The target is a bacterial SnoaL-like domain-containing protein. Its binding site combines one face of a helix with neighboring strands and loops, mixing hydrophobic and charged side chains.

Target sequence: MQAHPLKTLIEAADRAITAEDFDSLMDFYAEDATLVVKPGLEARGKEQIRRAFVAIAEHFNHSMRVRQGAMQVIEGAGTALVIMHTLLDTLDRDGVASTLERRATYVFRHEPSGAWRCVIDNSYGTDLLDG

The starting design was a 63-residue minibinder with three helices: MELTEEEKRLIRELYEVAKRKFGVTEEEFEGALEEVVEEMEERGVKRGEREEYLRLAVYLQLP

The two are predicted to dock like this:
């Protein structure tokens, strides 16, 4: 059974994040994409997004492993809204493991080339409403 | 805002990474840091959240 195309793209991005290959990761994003780094803090455009991932990797002591769970996709108007159970495994500076679970939302745009690019990467999903 | 010794140590670490990964000068880094510190003050970033904010925000402000 072949996975949904957007799931395949997200899983490739997850592998790039886990490998800290942030230059390759930028192909996942549109040129004008926005990444929610944390509530109230956004990276806009590929250069800021790449810098954000360098910062995030440092924040998690180079220990990030990203996994995905359930996915829902809603397509419309040349875009796709993806809601995804995302799990982030990390180690703190003492080597203690933890898993952060979120219901991420992504918006993808179907480009004229036929490719899908992420235009909004919001790992906080509806948690942004909590402030 | 007065930075703690732990925050100053973090800032030195952030600069070394930024120099290596992004090729910024010390002057460019200091400018970005000043902007982030000002933003933390304006937003009222809590004392216990300042380290996380520094780690995540300084590289976004680089030229």
């Amino acid at each position: 059974m072949q996975a949904h195309p957007l799931k395949t793209l997200i899983e490739a991005a997850d592998r790039a994040i886990t490998a800290e290959d942030f230059d390759s990761l930028m192909d996942f994003y549109a040129e004008d994409a926005t990444l929610v780094v944390k509530p109230g803090l956004e990276a806009r455009g590929k250069e800021q997004i790449r810098r954000a991932f360098v910062a995030i990797a440092e924040h998690f002591n180079h220990s990030m492993r990203v996994r995905q769970g359930a996915m829902q996709v809603i397509e419309g108007a040349g875009t796709a809204l993806v809601i995804m159970h995302t799990l982030l495994d990390t180690l703190d500076r003492d080597g203690v493991a933890s898993t952060l679970e979120r219901r991420a939302t992504y918006v993808f745009r179907h480009e004229p080339s036929g490719a899908w690019r992420c235009v909004i990467d919001n790992s906080y999903g509806t948690d942004l409403l909590d402030g | 805002m007065e930075l703690t010794e732990e925050e100053k140590r973090l800032i030195r670490e952030l600069y070394e990474v930024a120099k290596r990964k992004f090729g910024v000068t010390e002057e460019e880094f200091e400018g970005a840091l000043e902007e982030v510190v000002e933003e933390m003050e304006e937003r009222g970033v809590k004392r216990g959240e300042r380290e996380e904010y520094l780690r995540l925000a300084v590289y976004l402000q680089l030229p």

Binder helix 3 made most of the initial contacts, with support from the other two. All structures and binding outcomes here were computed, and none was checked by experiment. Each variant was built on, and compared with, the best design so far, called the incumbent.

## Variant 1: p.Val17His/p.Arg55Trp

With p.Val17His/p.Arg55Trp, predicted binding was far weaker. Binder Val17 had rested against target Glu58, and binder Arg55 against target His59, near the similarly charged Arg93. The variant could not be placed reliably on the target. The bulky rings may have fitted poorly, but neither can be blamed individually.

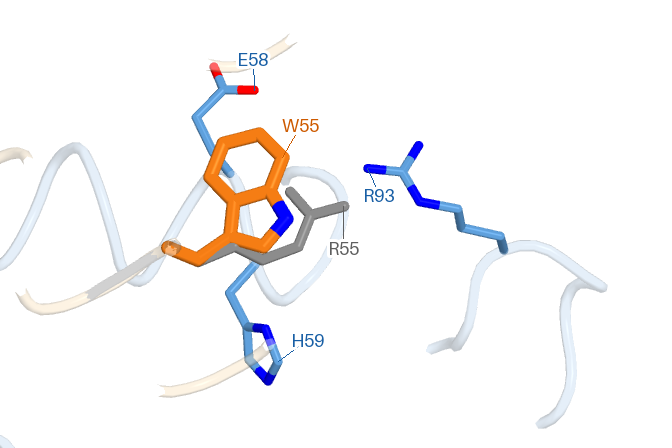
The p.Arg55Trp change, with the old side chain in gray, the new one in orange, and target Glu58, His59 and Arg93 in blue. These views use one predicted model apiece and draw its polar contacts as dashes; the discussion ignores those that don't recur across predictions.

## Variant 2: p.Glu41Lys

Predicted affinity rose with p.Glu41Lys, and this variant became the incumbent. Neither side chain at this helix 2 position touched the target consistently, so contacts do not explain the benefit of reversing its charge.

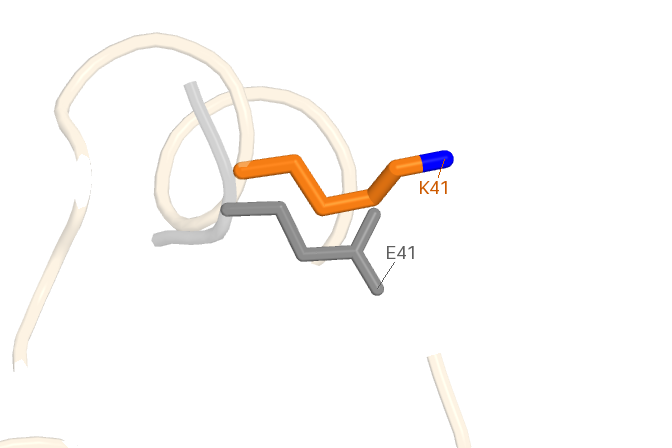
The p.Glu41Lys change, with no target residue near enough to draw.

## Variant 3: p.Leu62Pro

The p.Leu62Pro change greatly reduced predicted binding. Leu62, in the binder's tail, had lain against target Arg51 and hydrogen-bonded to it through the backbone. With proline, no dependable binding arrangement emerged, perhaps because its ring restricted the backbone shape needed there.

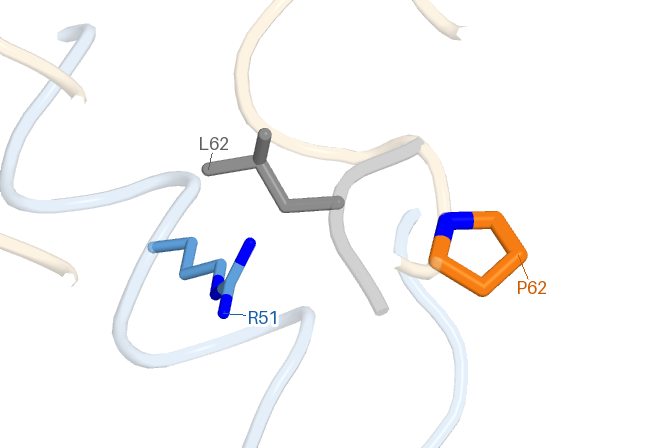
The p.Leu62Pro change beside target Arg51.

## Variant 4: p.Ala57Val

Predicted binding weakened with p.Ala57Val. This helix 3 position still touched target Leu41, and binder Tyr59 gained a hydrogen bond to target Glu58. However, binder Arg43 lost its hydrogen bond to the backbone of target Gly40, and binder Leu56 lost contact with target Ile56. The larger, branched valine may have nudged the binder out of position.

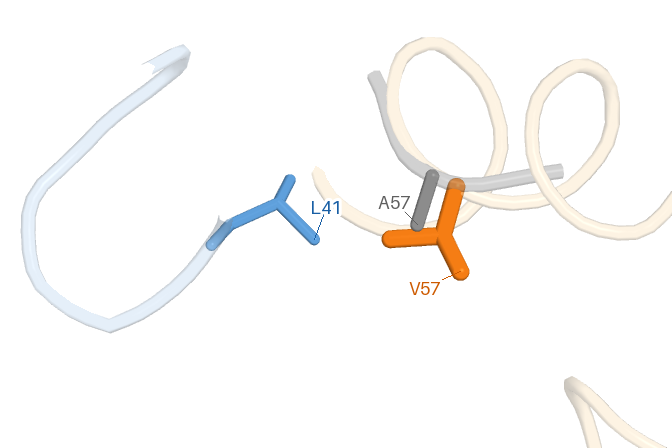
The p.Ala57Val change next to target Leu41.

## Variant 5: p.Phe22Glu

Predicted affinity fell sharply with p.Phe22Glu. In helix 1, Phe22 had covered target Arg51 and Val54, whereas glutamate formed salt bridges with target Arg50 and Arg51. Exposed charge pairs compete with water, and apparently these could not replace the ring's packing, even with added contacts along helix 3.

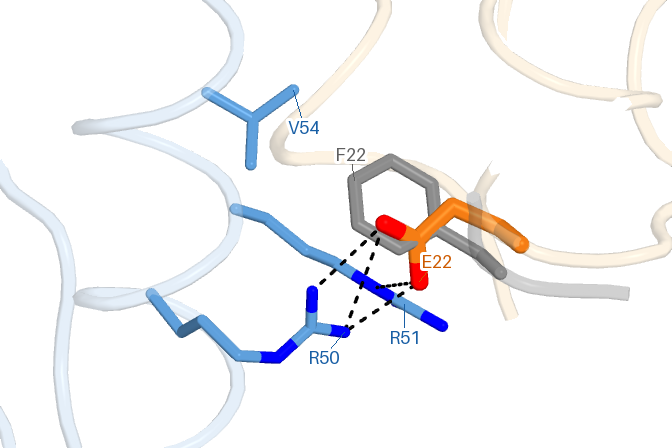
The p.Phe22Glu change with target Arg50, Arg51 and Val54.

## Variant 6: p.Val17Arg

The p.Val17Arg change left predicted binding essentially unchanged and was not kept. A salt bridge replaced valine's packing against target Glu58. Binder Tyr59 also gained contacts with that glutamate, while binder Leu60 lost its packing against target Gln48. The gains and losses seem to have balanced.

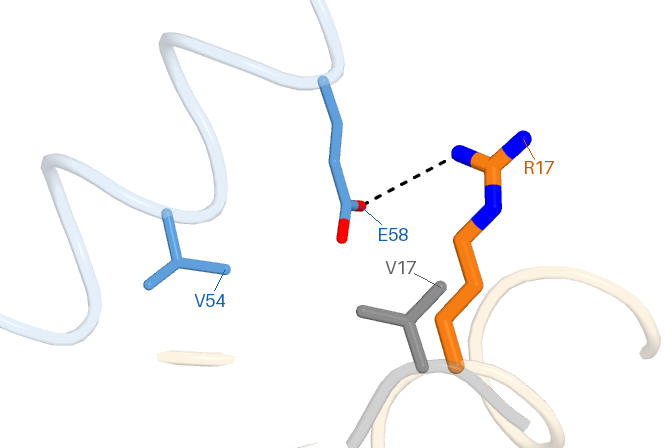
The p.Val17Arg change near target Val54 and Glu58.

## Variant 7: p.Arg43Leu/p.Leu56Val

The p.Arg43Leu/p.Leu56Val variant was far inferior by the score. Binder Arg43 had bonded to the backbone of target Gly40, while binder Leu56 had nestled among target Val37, Lys38 and Ile56. No convincing complex was modelled afterward. Removing a hydrogen-bonding side chain, shortening a hydrophobic one, or both could have been responsible.

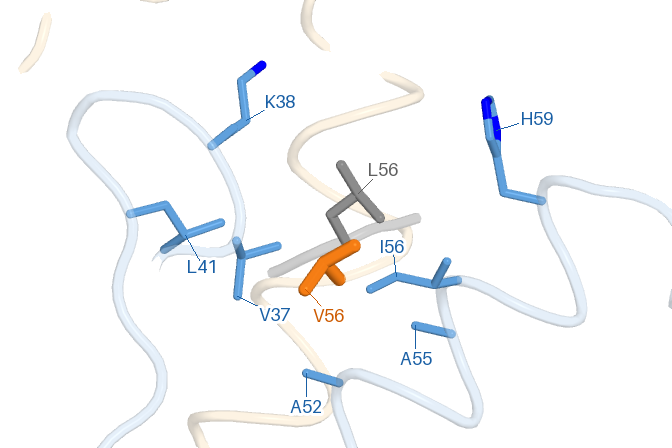
The p.Leu56Val change amid target residues including Val37, Lys38 and Ile56.

## Variant 8: p.Tyr59Ala

Predicted binding was much weaker after p.Tyr59Ala. The tyrosine had extended from helix 3 onto target Val54 and Ala55. Alanine instead touched target Arg51 and made a backbone hydrogen bond to it. Nearby binder residues picked up contacts too, but apparently too little to make up for the missing ring.

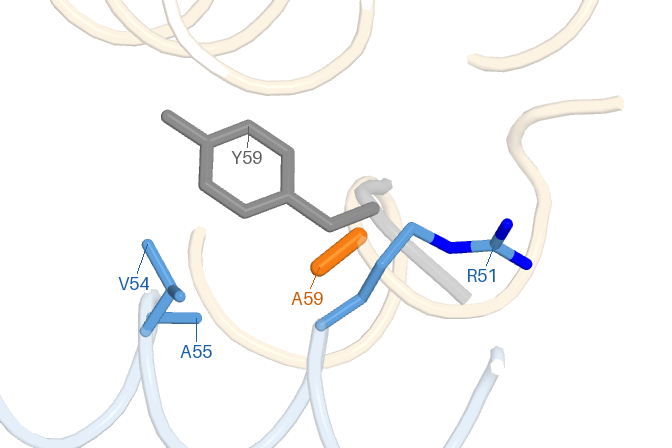
The p.Tyr59Ala change facing target Arg51, Val54 and Ala55.

## Variant 9: p.Leu56Phe/p.Tyr59Phe

Together, p.Leu56Phe/p.Tyr59Phe left predicted affinity about level, so the incumbent stayed. Binder Phe56 kept leucine's contacts with target Val37 and Ile56, lost Lys38, and added Ala55 and His59. Binder Phe59 met target Val54 and Ala55 just as tyrosine had. Both positions thus continued to supply hydrophobic packing.

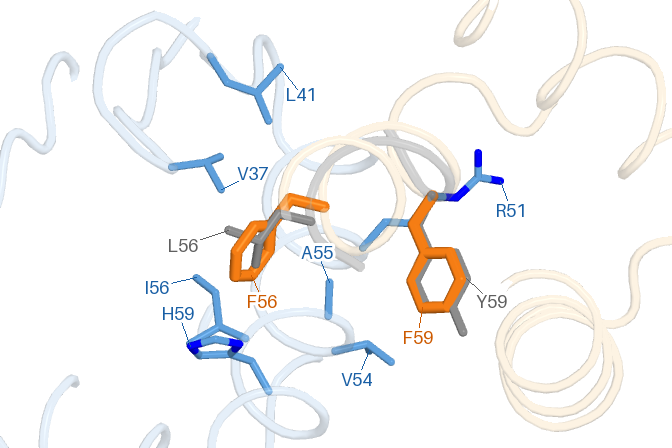
The p.Leu56Phe/p.Tyr59Phe changes with target residues including Val37, Val54, Ala55, Ile56 and His59.

## Variant 10: p.Tyr59Phe

On its own, p.Tyr59Phe improved predicted binding and was carried forward. The ring still lay on target Val54 and Ala55, a nonpolar patch that may be better matched without tyrosine's hydroxyl. Comparison with the previous variant suggests that phenylalanine at binder position 56 had cancelled this benefit.

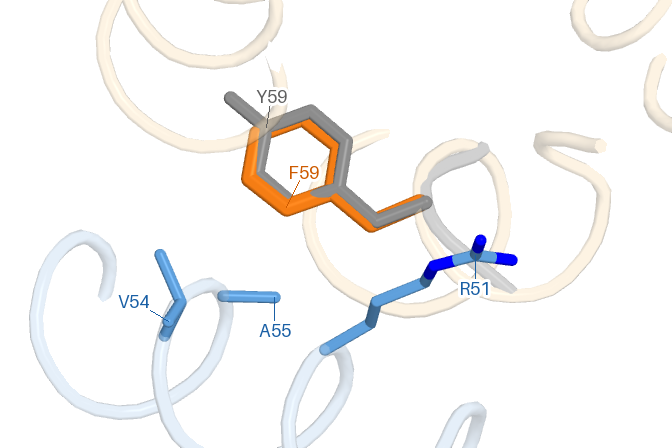
The p.Tyr59Phe change alongside target Arg51, Val54 and Ala55.

## Variant 11: p.Gly48Ala

Predicted binding held steady with p.Gly48Ala, which was not adopted. Alanine generally suits helices better than glycine, but neither made a lasting target contact from this position in helix 3.

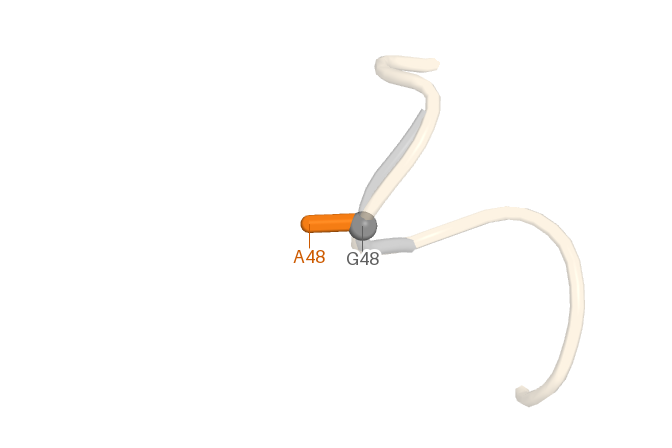
The p.Gly48Ala change, with no target residue within drawing range.

## Variant 12: p.Leu56Glu/p.Leu60Lys

With p.Leu56Glu/p.Leu60Lys, predicted affinity fell steeply. The two binder leucines had covered a largely hydrophobic surface including target Val37, Leu41, Ala52 and Ile56. The variant had no trustworthy placement, plausibly because burying charges there would strip them of water with little compensation.

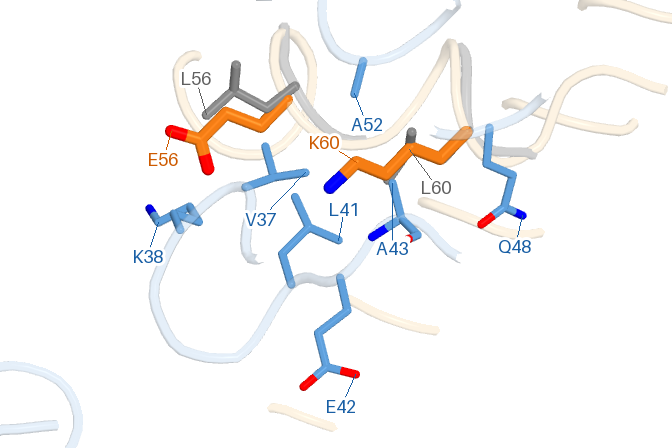
The p.Leu56Glu/p.Leu60Lys changes overlaid on the incumbent's bound position, with target residues including Val37, Lys38, Leu41 and Ala52.

## Variant 13: p.Leu60Ile/p.Gln61His

The p.Leu60Ile/p.Gln61His variant was superior by the score and became the incumbent. Binder Ile60 retained packing against target Leu41, Gln48 and Ala52 and also reached Val37 and Ala43, although the backbone hydrogen bond to Gln48 disappeared. Binder position 61 had no consistent contact before or after. Broader hydrophobic packing is a plausible explanation, but the two changes were not tested separately.

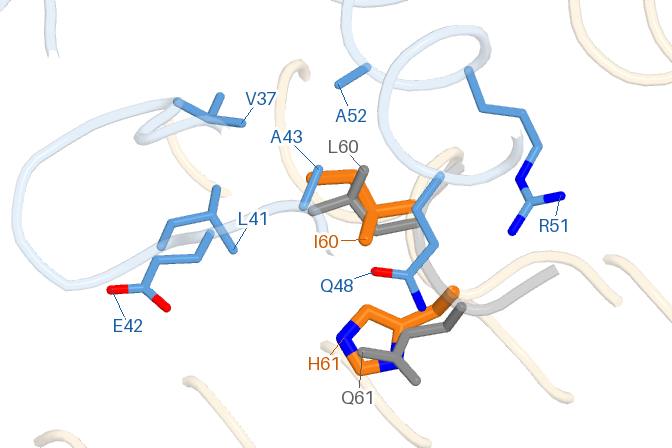
The p.Leu60Ile/p.Gln61His changes with target residues including Val37, Leu41, Ala43, Gln48 and Ala52.

## Variant 14: p.Leu56Glu

Alone, p.Leu56Glu made predicted binding far weaker. In the incumbent, binder Leu56 touched target Val37, Ile56 and His59. Glutamate exchanged these for packing and a salt bridge with target Lys38, which lost its bridge to binder Glu52. The design seems to have given up hydrophobic contact merely to swap one charge pair for another.

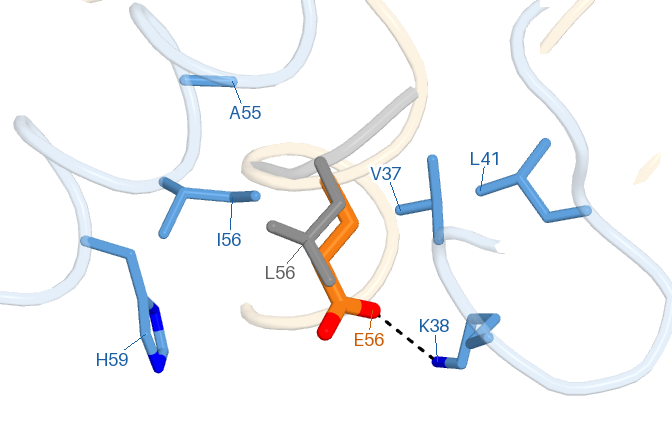
The p.Leu56Glu change among target residues including Val37, Lys38, Ile56 and His59.

## Variant 15: p.Lys21Leu/p.Arg55Glu

Predicted binding was reduced by p.Lys21Leu/p.Arg55Glu. Binder Lys21 had only grazed target Val54, and leucine brushed both Val54 and Glu58. At binder position 55, glutamate removed the positive charge near target Arg93 and replaced packing against target His59 with a hydrogen bond. Binder Leu62 also lost its packing against target Arg51. These losses may have outweighed any relief from repulsion, though each change's share is unknown.

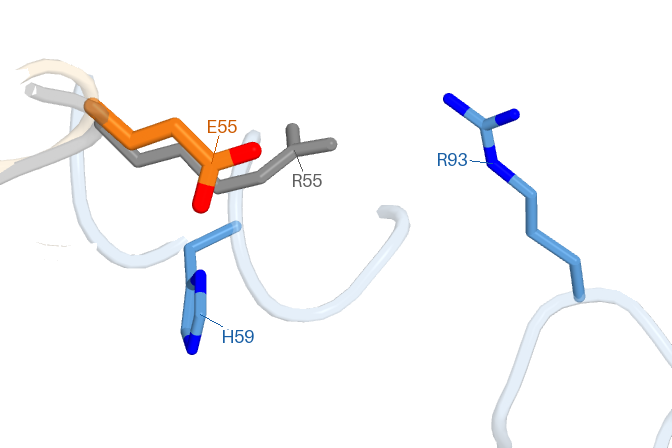
The p.Arg55Glu change near target His59 and Arg93.

## Variant 16: p.Phe22Gln/p.Arg55Leu

By the score, p.Phe22Gln/p.Arg55Leu was far inferior. Binder Gln22 still touched target Arg51 and gained a hydrogen bond to Arg50, but no longer reached Val54. Binder Leu55 kept the contact with target His59 and added Glu58, while binder Leu56 traded target His59 for Ala55. Losing the Phe22 ring is a likely cause, given variant 5, but the second change may have contributed.

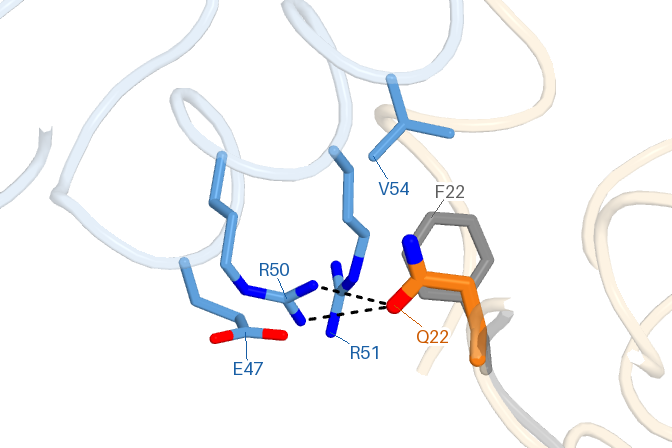
The p.Phe22Gln change with target Glu47, Arg50, Arg51 and Val54.

## The resulting design

The best design was variant 13, carrying p.Glu41Lys/p.Tyr59Phe/p.Leu60Ile/p.Gln61His. Its predicted binding was far stronger than that of the starting design, and its interface was modelled with confidence.

Final sequence: MELTEEEKRLIRELYEVAKRKFGVTEEEFEGALEEVVEEMKERGVKRGEREEYLRLAVFIHLP

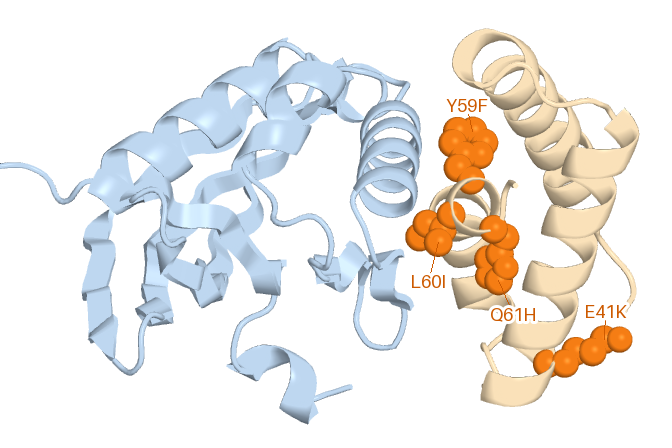
The whole final complex, with the target in pale blue, the binder in pale orange, and side chains that differ from the start as orange spheres.

## What this target wants from a binder

The predictions favor a hydrophobic face on binder helix 3: leucine at position 56 against target Val37, Ile56 and His59, phenylalanine at 59 over target Val54 and Ala55, and a small alanine at 57 beside target Leu41. Isoleucine at 60, favored together with His61, spans the target's strands and helix. From helix 1, Phe22 adds an aromatic ring against target Arg51 and Val54.

Around this core, the favored design keeps polar links from binder Arg43 to target Gly40, binder Glu52 to target Lys38, and the binder's Leu62 backbone to target Arg51. Lysine is preferred over glutamate at binder position 41 despite making no regular contact. Binder Arg55 remains too, although its replacements were tested only alongside other changes.

The predictions argue against trading hydrophobic packing for charge at binder positions 22 and 56, removing the ring at 59, enlarging 57 to valine, or putting proline at 62. At this site, they favor preserving nonpolar contact over adding a salt bridge at its expense.